Side-chain replacements in a minibinder against a Bifidobacterium phage protein

The target was a phage protein from Bifidobacterium, or possibly one domain of it: MSTKPTDETRRIVQRRDRYRCAICDRETGSHWSGDSIHHREPRSHPFDRLHQPENLLQLCGSGTTGCHGWVHAHPARAYRLGYLVHTGKDPATIPVYYRTGGWQQLNKDGTRHPCPPPEDLPAHIDIKKGDQ

The starting binder had 92 residues: MEFESKEELLKEMKIVAKRFKKAGISEEEQEEIYEGFIEMDEENFEEYLGDGSSDKENARNLLYMLLTEAVDEFGLSKKEAIEIFKDILKKV

Modelled complex:
Amino acid sequence: MSTKPTDETRRIVQRRDRYRCAICDRETGSHWSGDSIHHREPRSHPFDRLHQPENLLQLCGSGTTGCHGWVHAHPARAYRLGYLVHTGKDPATIPVYYRTGGWQQLNKDGTRHPCPPPEDLPAHIDIKKGDQ
Amino acid sequence: MEFESKEELLKEMKIVAKRFKKAGISEEEQEEIYEGFIEMDEENFEEYLGDGSSDKENARNLLYMLLTEAVDEFGLSKKEAIEIFKDILKKV
């Protein structure tokens, strides 16, 4: 199985996410620790669409720095906001919260569309606040 | 994979090791964290992840991600990955 997304898929995800971090909305290339494409459902649990657009997010930083690092440091909140997806769930069915654009579902064709908040979550989220 | 090379993984381990020192994770707490990684598997790993409510939990969660990458993507055993991190932690 491929270990990373194709260049074409990376470009699709970058364009879908408007070359901005989903969490902080910084433009790609502006973060001191770079940018990365984050896998919502982890690579350690391979599945057919592991490297496809609905499982991928544009984030600033590395796996340990920036917003990408924040996701891995705060898994419970990341699951609630859709930045992580539990094993066995279809990422296209799990809403993800963008700082600009709000709640979105990520389509398998590499687009996204607005959707209602998940149960028990508001339409407007202060993404990092509330973790204590 | 989150990292394209073992060198990149080691650089990220150093970042997390500094977070361990800053968070004040004791040697006893470190050993509990390593034992947790040894005991976790595909079916129970979420039980070992915290909600990220403290600096200690944040650092532990990041380490578990790095150790998982070391094992799954770079062919290390769990013990080998832990020993590499322990060596890095001694030097930061």

The site combined target loops around Arg43, Thr64 and His86 with a largely helical stretch from Gly69 to Tyr79. The binder met it with helix 1, helix 3 and several loop residues. Every structure and binding effect described here was predicted by computation, and none was measured. Each variant was built on the best design so far, called the parent, and compared with it.

N61R, in binder helix 3, was predicted to be strongly deleterious. Asn61 had hydrogen-bonded to the backbone of target Ala73 and rested against Ala73 and Pro75. The variant could not be placed reliably, perhaps because arginine was too long for so close an approach.

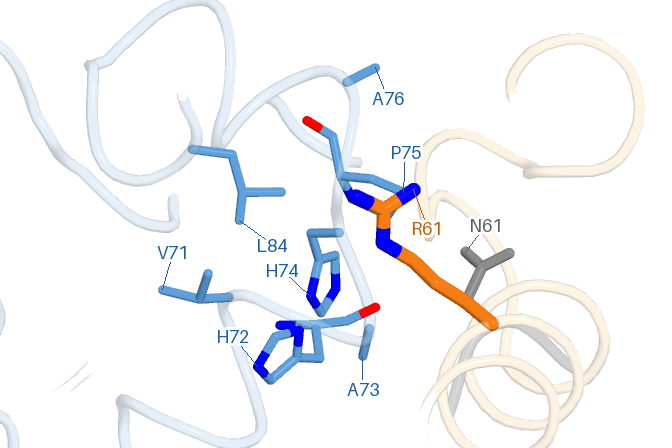
N61R is overlaid on the parent's pose, with the old side chain gray, the new one orange, and target residues, including Ala73 and Pro75, blue. These views use one predicted model apiece and draw its polar contacts as dashes; only those that persist from model to model count as bonds in the text.

F3H, in the binder's opening loop, came out behind in the prediction. Phe3 had only grazed target Gly63, and histidine kept no lasting contact. Binder Glu73 gained packing against target Arg43, but binder Leu66 left target Thr64, so the cost may have been indirect.

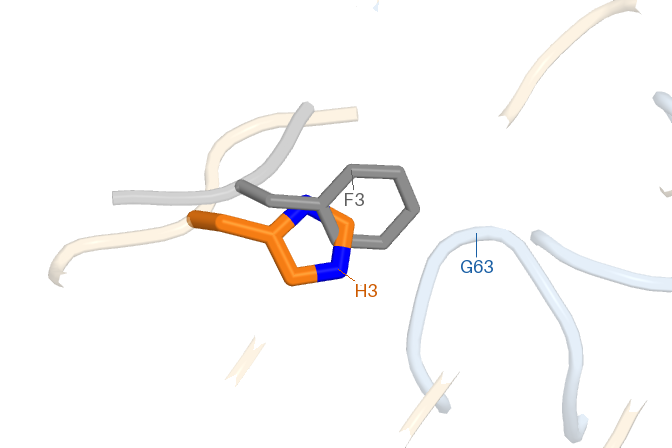
F3H is shown beside target Gly63.

E12L, in helix 1, was expected to hurt greatly. Glu12 had hydrogen-bonded to target Ser62 and to both the side chain and backbone of Thr64. A leucine side chain can form none of these bonds, which probably explains why no dependable binding arrangement emerged.

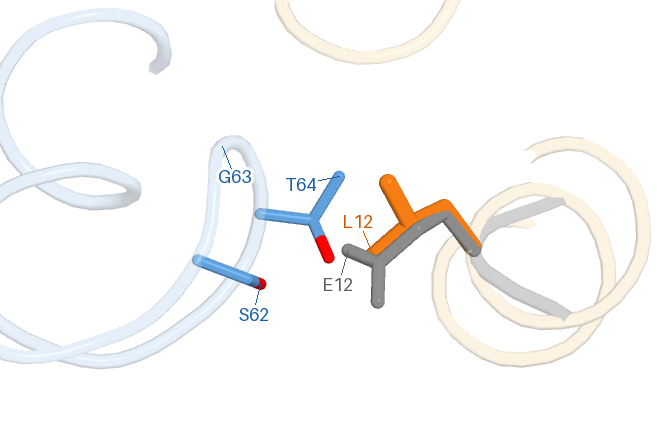
E12L is overlaid on the parent's pose near target Ser62, Gly63 and Thr64.

The loop replacements E4P and E46N together made binding less likely, by the model. Pro4 lost a faint contact with target Lys4, and Asn46 merely brushed target Tyr79 and His86, whereas the longer glutamate had hydrogen-bonded to His86. Binder Glu12 also lost its bond to the target backbone. Neither replacement could be blamed alone.

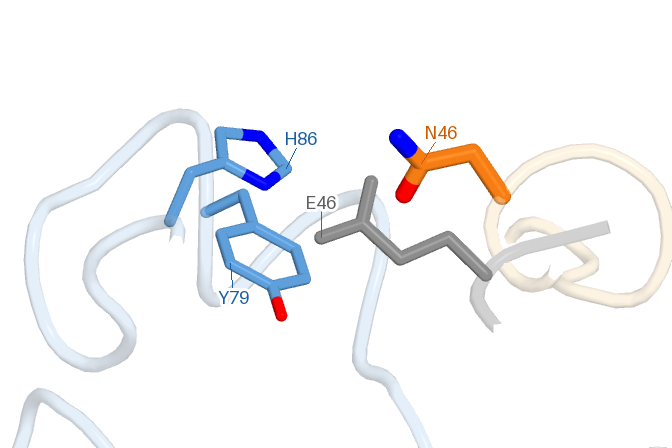
E46N appears with target Tyr79 and His86.

L49F was predicted to be neutral and was not kept. Both side chains reached from a binder loop to lie against target Pro75, suggesting that leucine already supplied enough nonpolar surface for the proline ring.

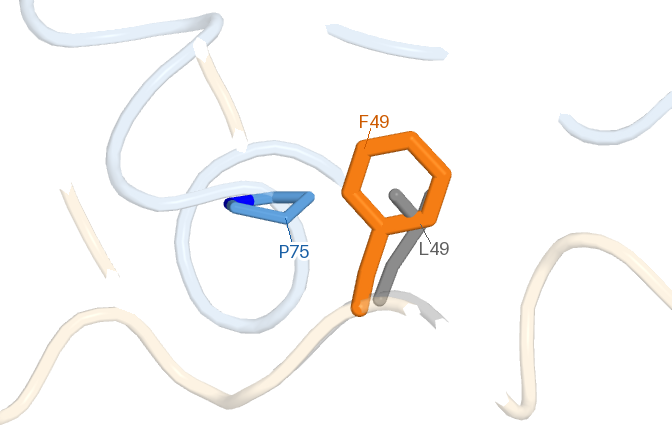
L49F is shown next to target Pro75.

L62Y, in helix 3, came out far behind in the prediction. Leu62 had nestled among target Thr64, His72 and Ala73, and with tyrosine the binder's placement became uncertain. A large, rigid ring may not have fitted that space.

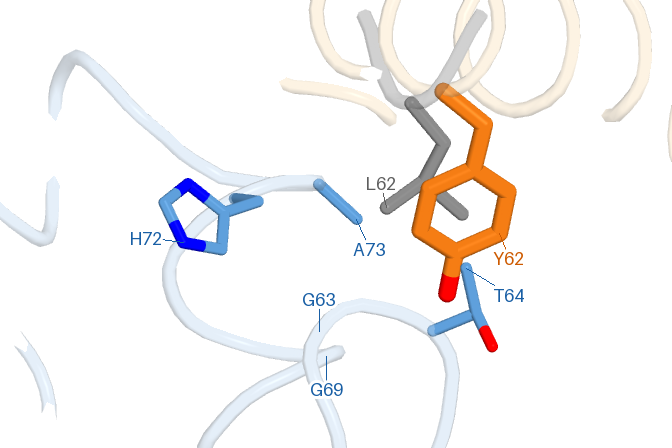
L62Y is drawn among target Thr64, Gly69, His72 and Ala73.

D72N, further along helix 3, was expected to make little difference, and the parent stayed. Asparagine settled against target Ser44, which aspartate had only skimmed, but removing the charge and adding this contact brought no evident gain.

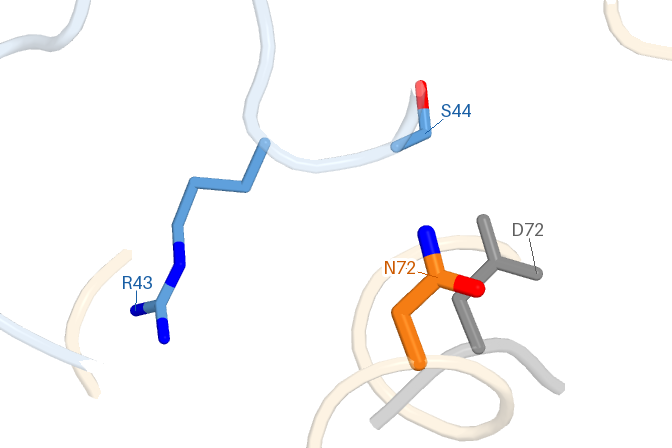
D72N appears beside target Arg43 and Ser44.

N58Q, also in helix 3, was predicted to be strongly beneficial and became the parent. Gln58 preserved the contact with target Ala73 and added both packing and a hydrogen bond with target His74. The extra methylene apparently brought the amide within reach of the histidine.

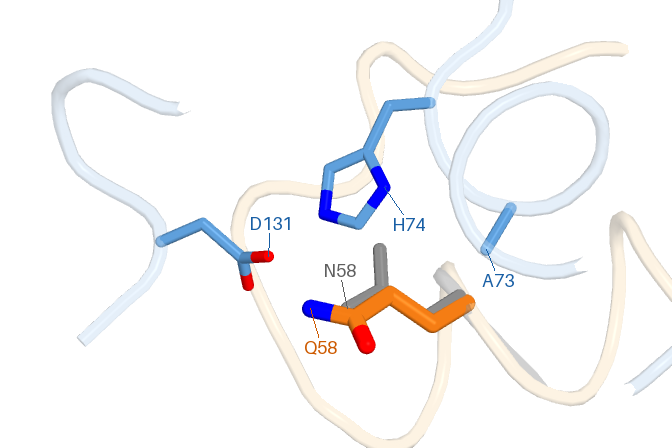
N58Q is shown with target Ala73, His74 and Asp131.

Q58I with M65Y was expected to hurt. Ile58 still touched target Ala73 and His74 but could not make the hydrogen bond, while Tyr65, in helix 3, retained methionine's contacts with target Gly63 and His72. Binder Glu46 also lost a hydrogen bond that the parent made to target Tyr79. The missing bonds offered a plausible cause, although the replacements were not separated.

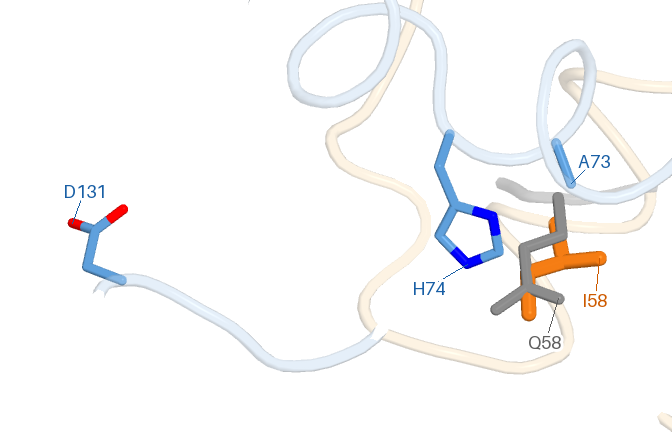
Q58I is drawn near target Ala73, His74 and Asp131.

E12D with L62F left the binder much less likely to bind, by the model. In the parent, Glu12 bonded to target Ser62 and Thr64, and Leu62 lay against target His72 and Ala73. The variant gave no trustworthy complex. Aspartate may have been too short, phenylalanine too bulky, or both.

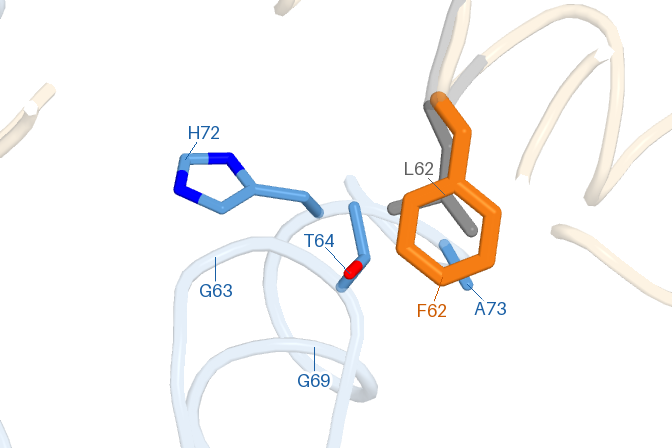
L62F appears among target Thr64, Gly69, His72 and Ala73.

L62S was predicted to be strongly deleterious. Serine scarcely reached target His72 and Ala73, which leucine had covered, and binder Met65 and Leu66 came away from target Gly63 and Thr64, respectively. New hydrogen bonds elsewhere did not compensate. Together with the tyrosine result, this suggested a space suited to a medium-sized aliphatic side chain.

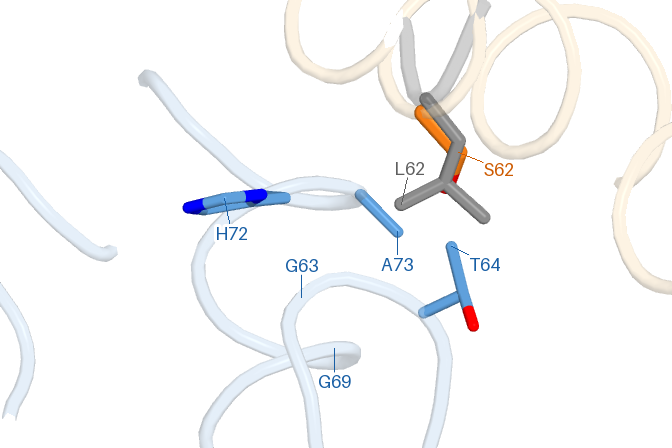
L62S is shown near target Gly69, His72 and Ala73.

F45G with Q58I came out behind in the prediction. Glycine removed the binder loop's light contacts at position 45 with target Tyr79 and Thr87, and may have loosened that loop. Ile58 again kept its packing without the bond to target His74, and binder Glu46 again lost its bond to target Tyr79. Either replacement could have contributed.

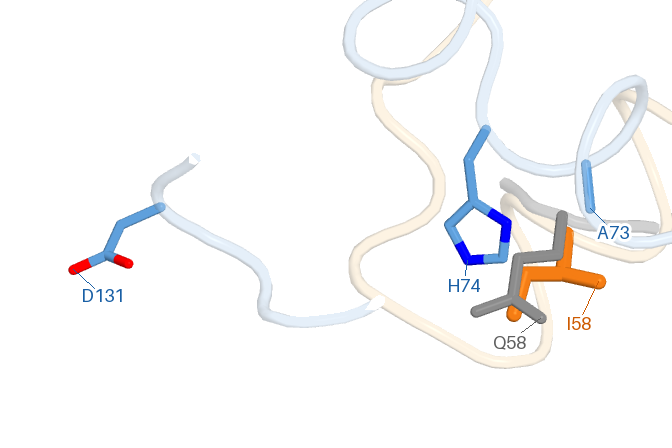
Q58I in this variant is shown with target Ala73, His74 and Asp131.

Q58H was expected to hurt badly. Histidine touched target Ala73 but lost both the packing and the bond to His74, while binder Glu46 lost its bonds to target Tyr79 and His86. Being polar was apparently insufficient at position 58, where glutamine's reach and flexibility seemed to matter.

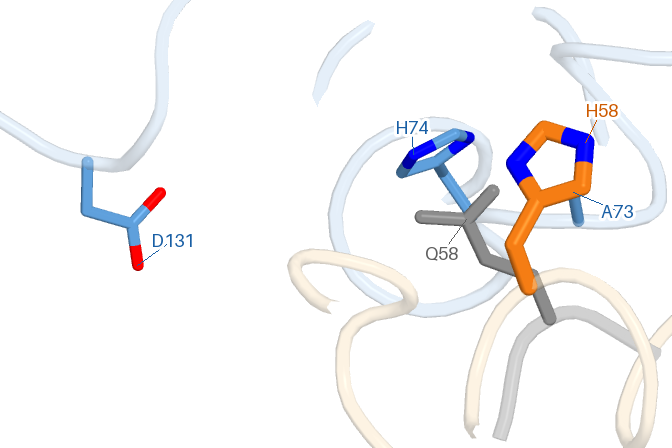
Q58H appears with target Ala73, His74 and Asp131.

M1L with L62S was predicted to be deleterious. Ser62 again made only glancing contact with target His72 and Ala73, and nearby packing thinned. Met1 had hardly engaged the target, whereas Leu1 lay against target Gly63 and bonded through its backbone to target Arg43. The setback was smaller than with L62S alone, so Leu1 may have offset part of it.

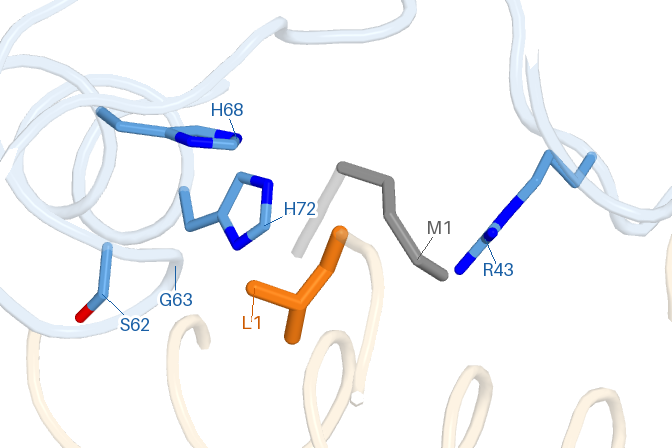
M1L is shown near target Arg43 and Gly63, with the parent overlaid on the new pose.

N61F made binding far less likely, by the model. Phenylalanine kept the contact with target Pro75 but gave up the packing and backbone hydrogen bond at Ala73. The neighboring binder loop also changed its contacts: Gly50 bonded to the backbone of target Ala76, and Leu49 met target Tyr79 as Glu46 lost its bond there. As with arginine, a larger side chain seemed unable to stand in for the small amide.

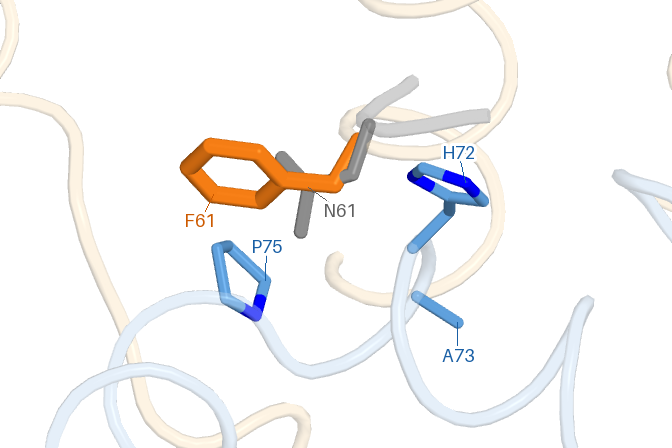
N61F is drawn beside target His72, Ala73 and Pro75.

D72H was expected to help and was carried forward alongside N58Q. The binder's new histidine rested on target Ser44, as aspartate did in this parent, and added a hydrogen bond to the backbone of target Arg43. Binder Leu62 also gained contact with target Gly69. The ring may have reached this target loop better than aspartate or asparagine could.

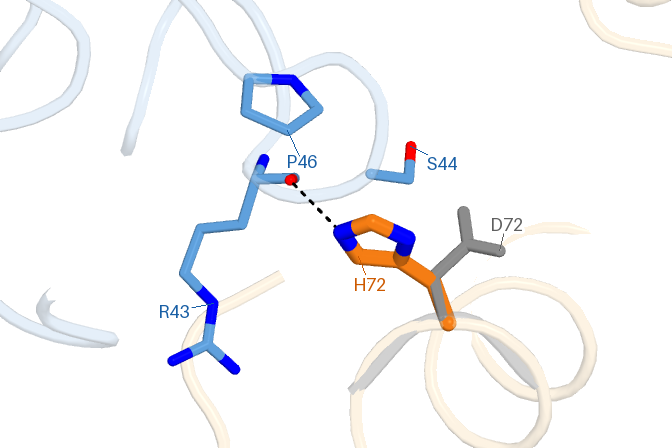
D72H appears with target Arg43, Ser44 and Pro46.

L49Y with N61F came out far behind in the prediction. Tyr49 stayed on target Pro75 and gained packing and a hydrogen bond with target Tyr79, but binder Glu46 lost both kinds of contact with that residue. Phe61 touched target Ala73 and Pro75 without the backbone bond. Given its earlier result alone, N61F was the likelier cause.

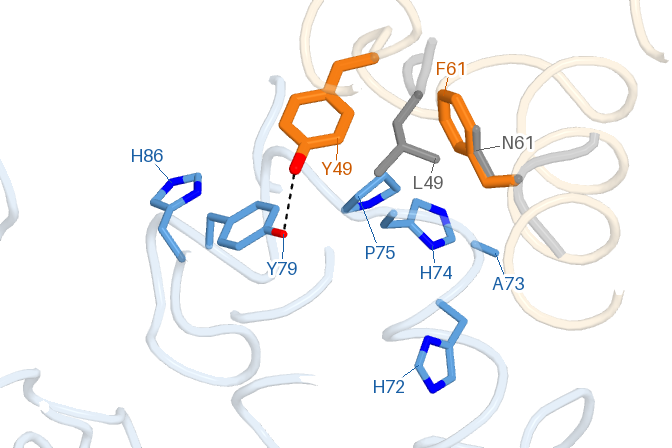
N61F and L49Y are shown with target Ala73, Pro75 and Tyr79.

M1G with M65N was predicted to be beneficial, and both entered the parent. Gly1 lost the backbone bond to target Arg43, and Asn65 kept contact with target His72 while leaving Gly63. Binder Glu46 gained a bond to the backbone of target Thr87. The contacts at the replaced positions did not explain the gain, and neither replacement could claim it alone.

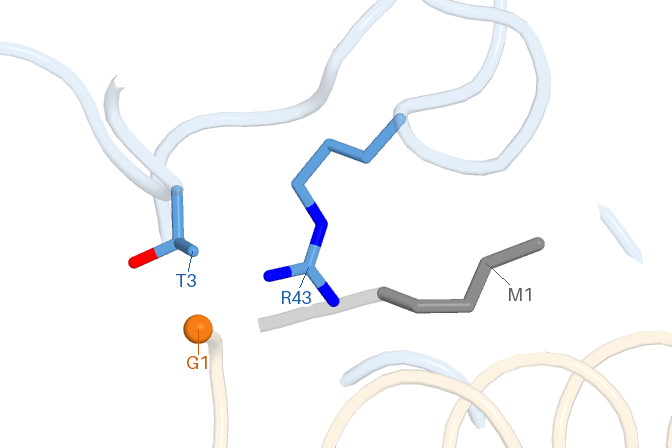
M1G is shown near target Thr3 and Arg43, with the parent overlaid on the new pose.

I15N, in helix 1, left binding about as likely as before, by the model, and was not kept. It exchanged packing against target Thr65 for a hydrogen bond to target Thr64, and further bonds appeared from binder Glu12, Asn65 and His72. Polar groups must shed water to pair up, which may have cancelled the benefit.

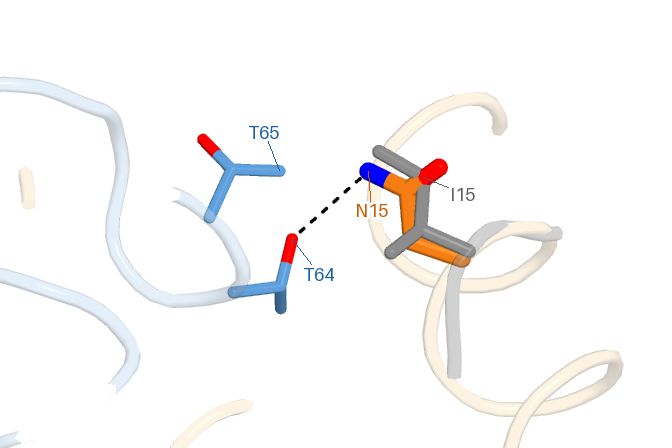
I15N is drawn beside target Thr64 and Thr65.

The best design carried M1G, N58Q, M65N and D72H, had a confidently modelled interface, and came out far ahead of the start in the prediction: GEFESKEELLKEMKIVAKRFKKAGISEEEQEEIYEGFIEMDEENFEEYLGDGSSDKEQARNLLYNLLTEAVHEFGLSKKEAIEIFKDILKKV

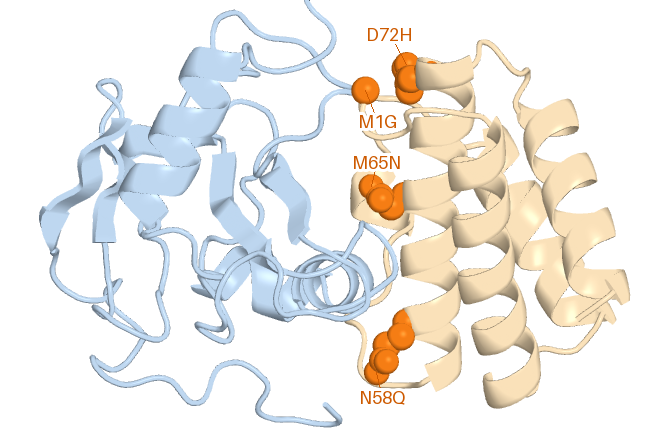
The whole final complex is shown with the target pale blue, the binder pale orange, and the side chains changed from the start as orange spheres.

Against this target, the predictions favored polar side chains of the proper length around a snug nonpolar contact. On binder helix 3, that meant glutamine at 58 for target His74, asparagine at 61 for the backbone of target Ala73, and leucine at 62 against target Gly69, His72 and Ala73. They also favored keeping glutamate at binder position 12 for target Ser62 and Thr64 and, less certainly, at 46 for target Tyr79, His86 and Thr87.

Around these, the predictions preferred histidine at binder position 72 beside target Ser44, though its backbone bond did not persist in the best design, where binder Glu69 and Glu73 formed salt bridges with target Arg43. Binder Gly1 and Asn65 were favored as a pair, and phenylalanine at 49 and asparagine at 15 were tolerated. The changes to avoid, by the model, were bulky residues at 61, aromatic or very small ones at 62, leucine at 12, and replacements at 58 that gave up the hydrogen bond to target His74.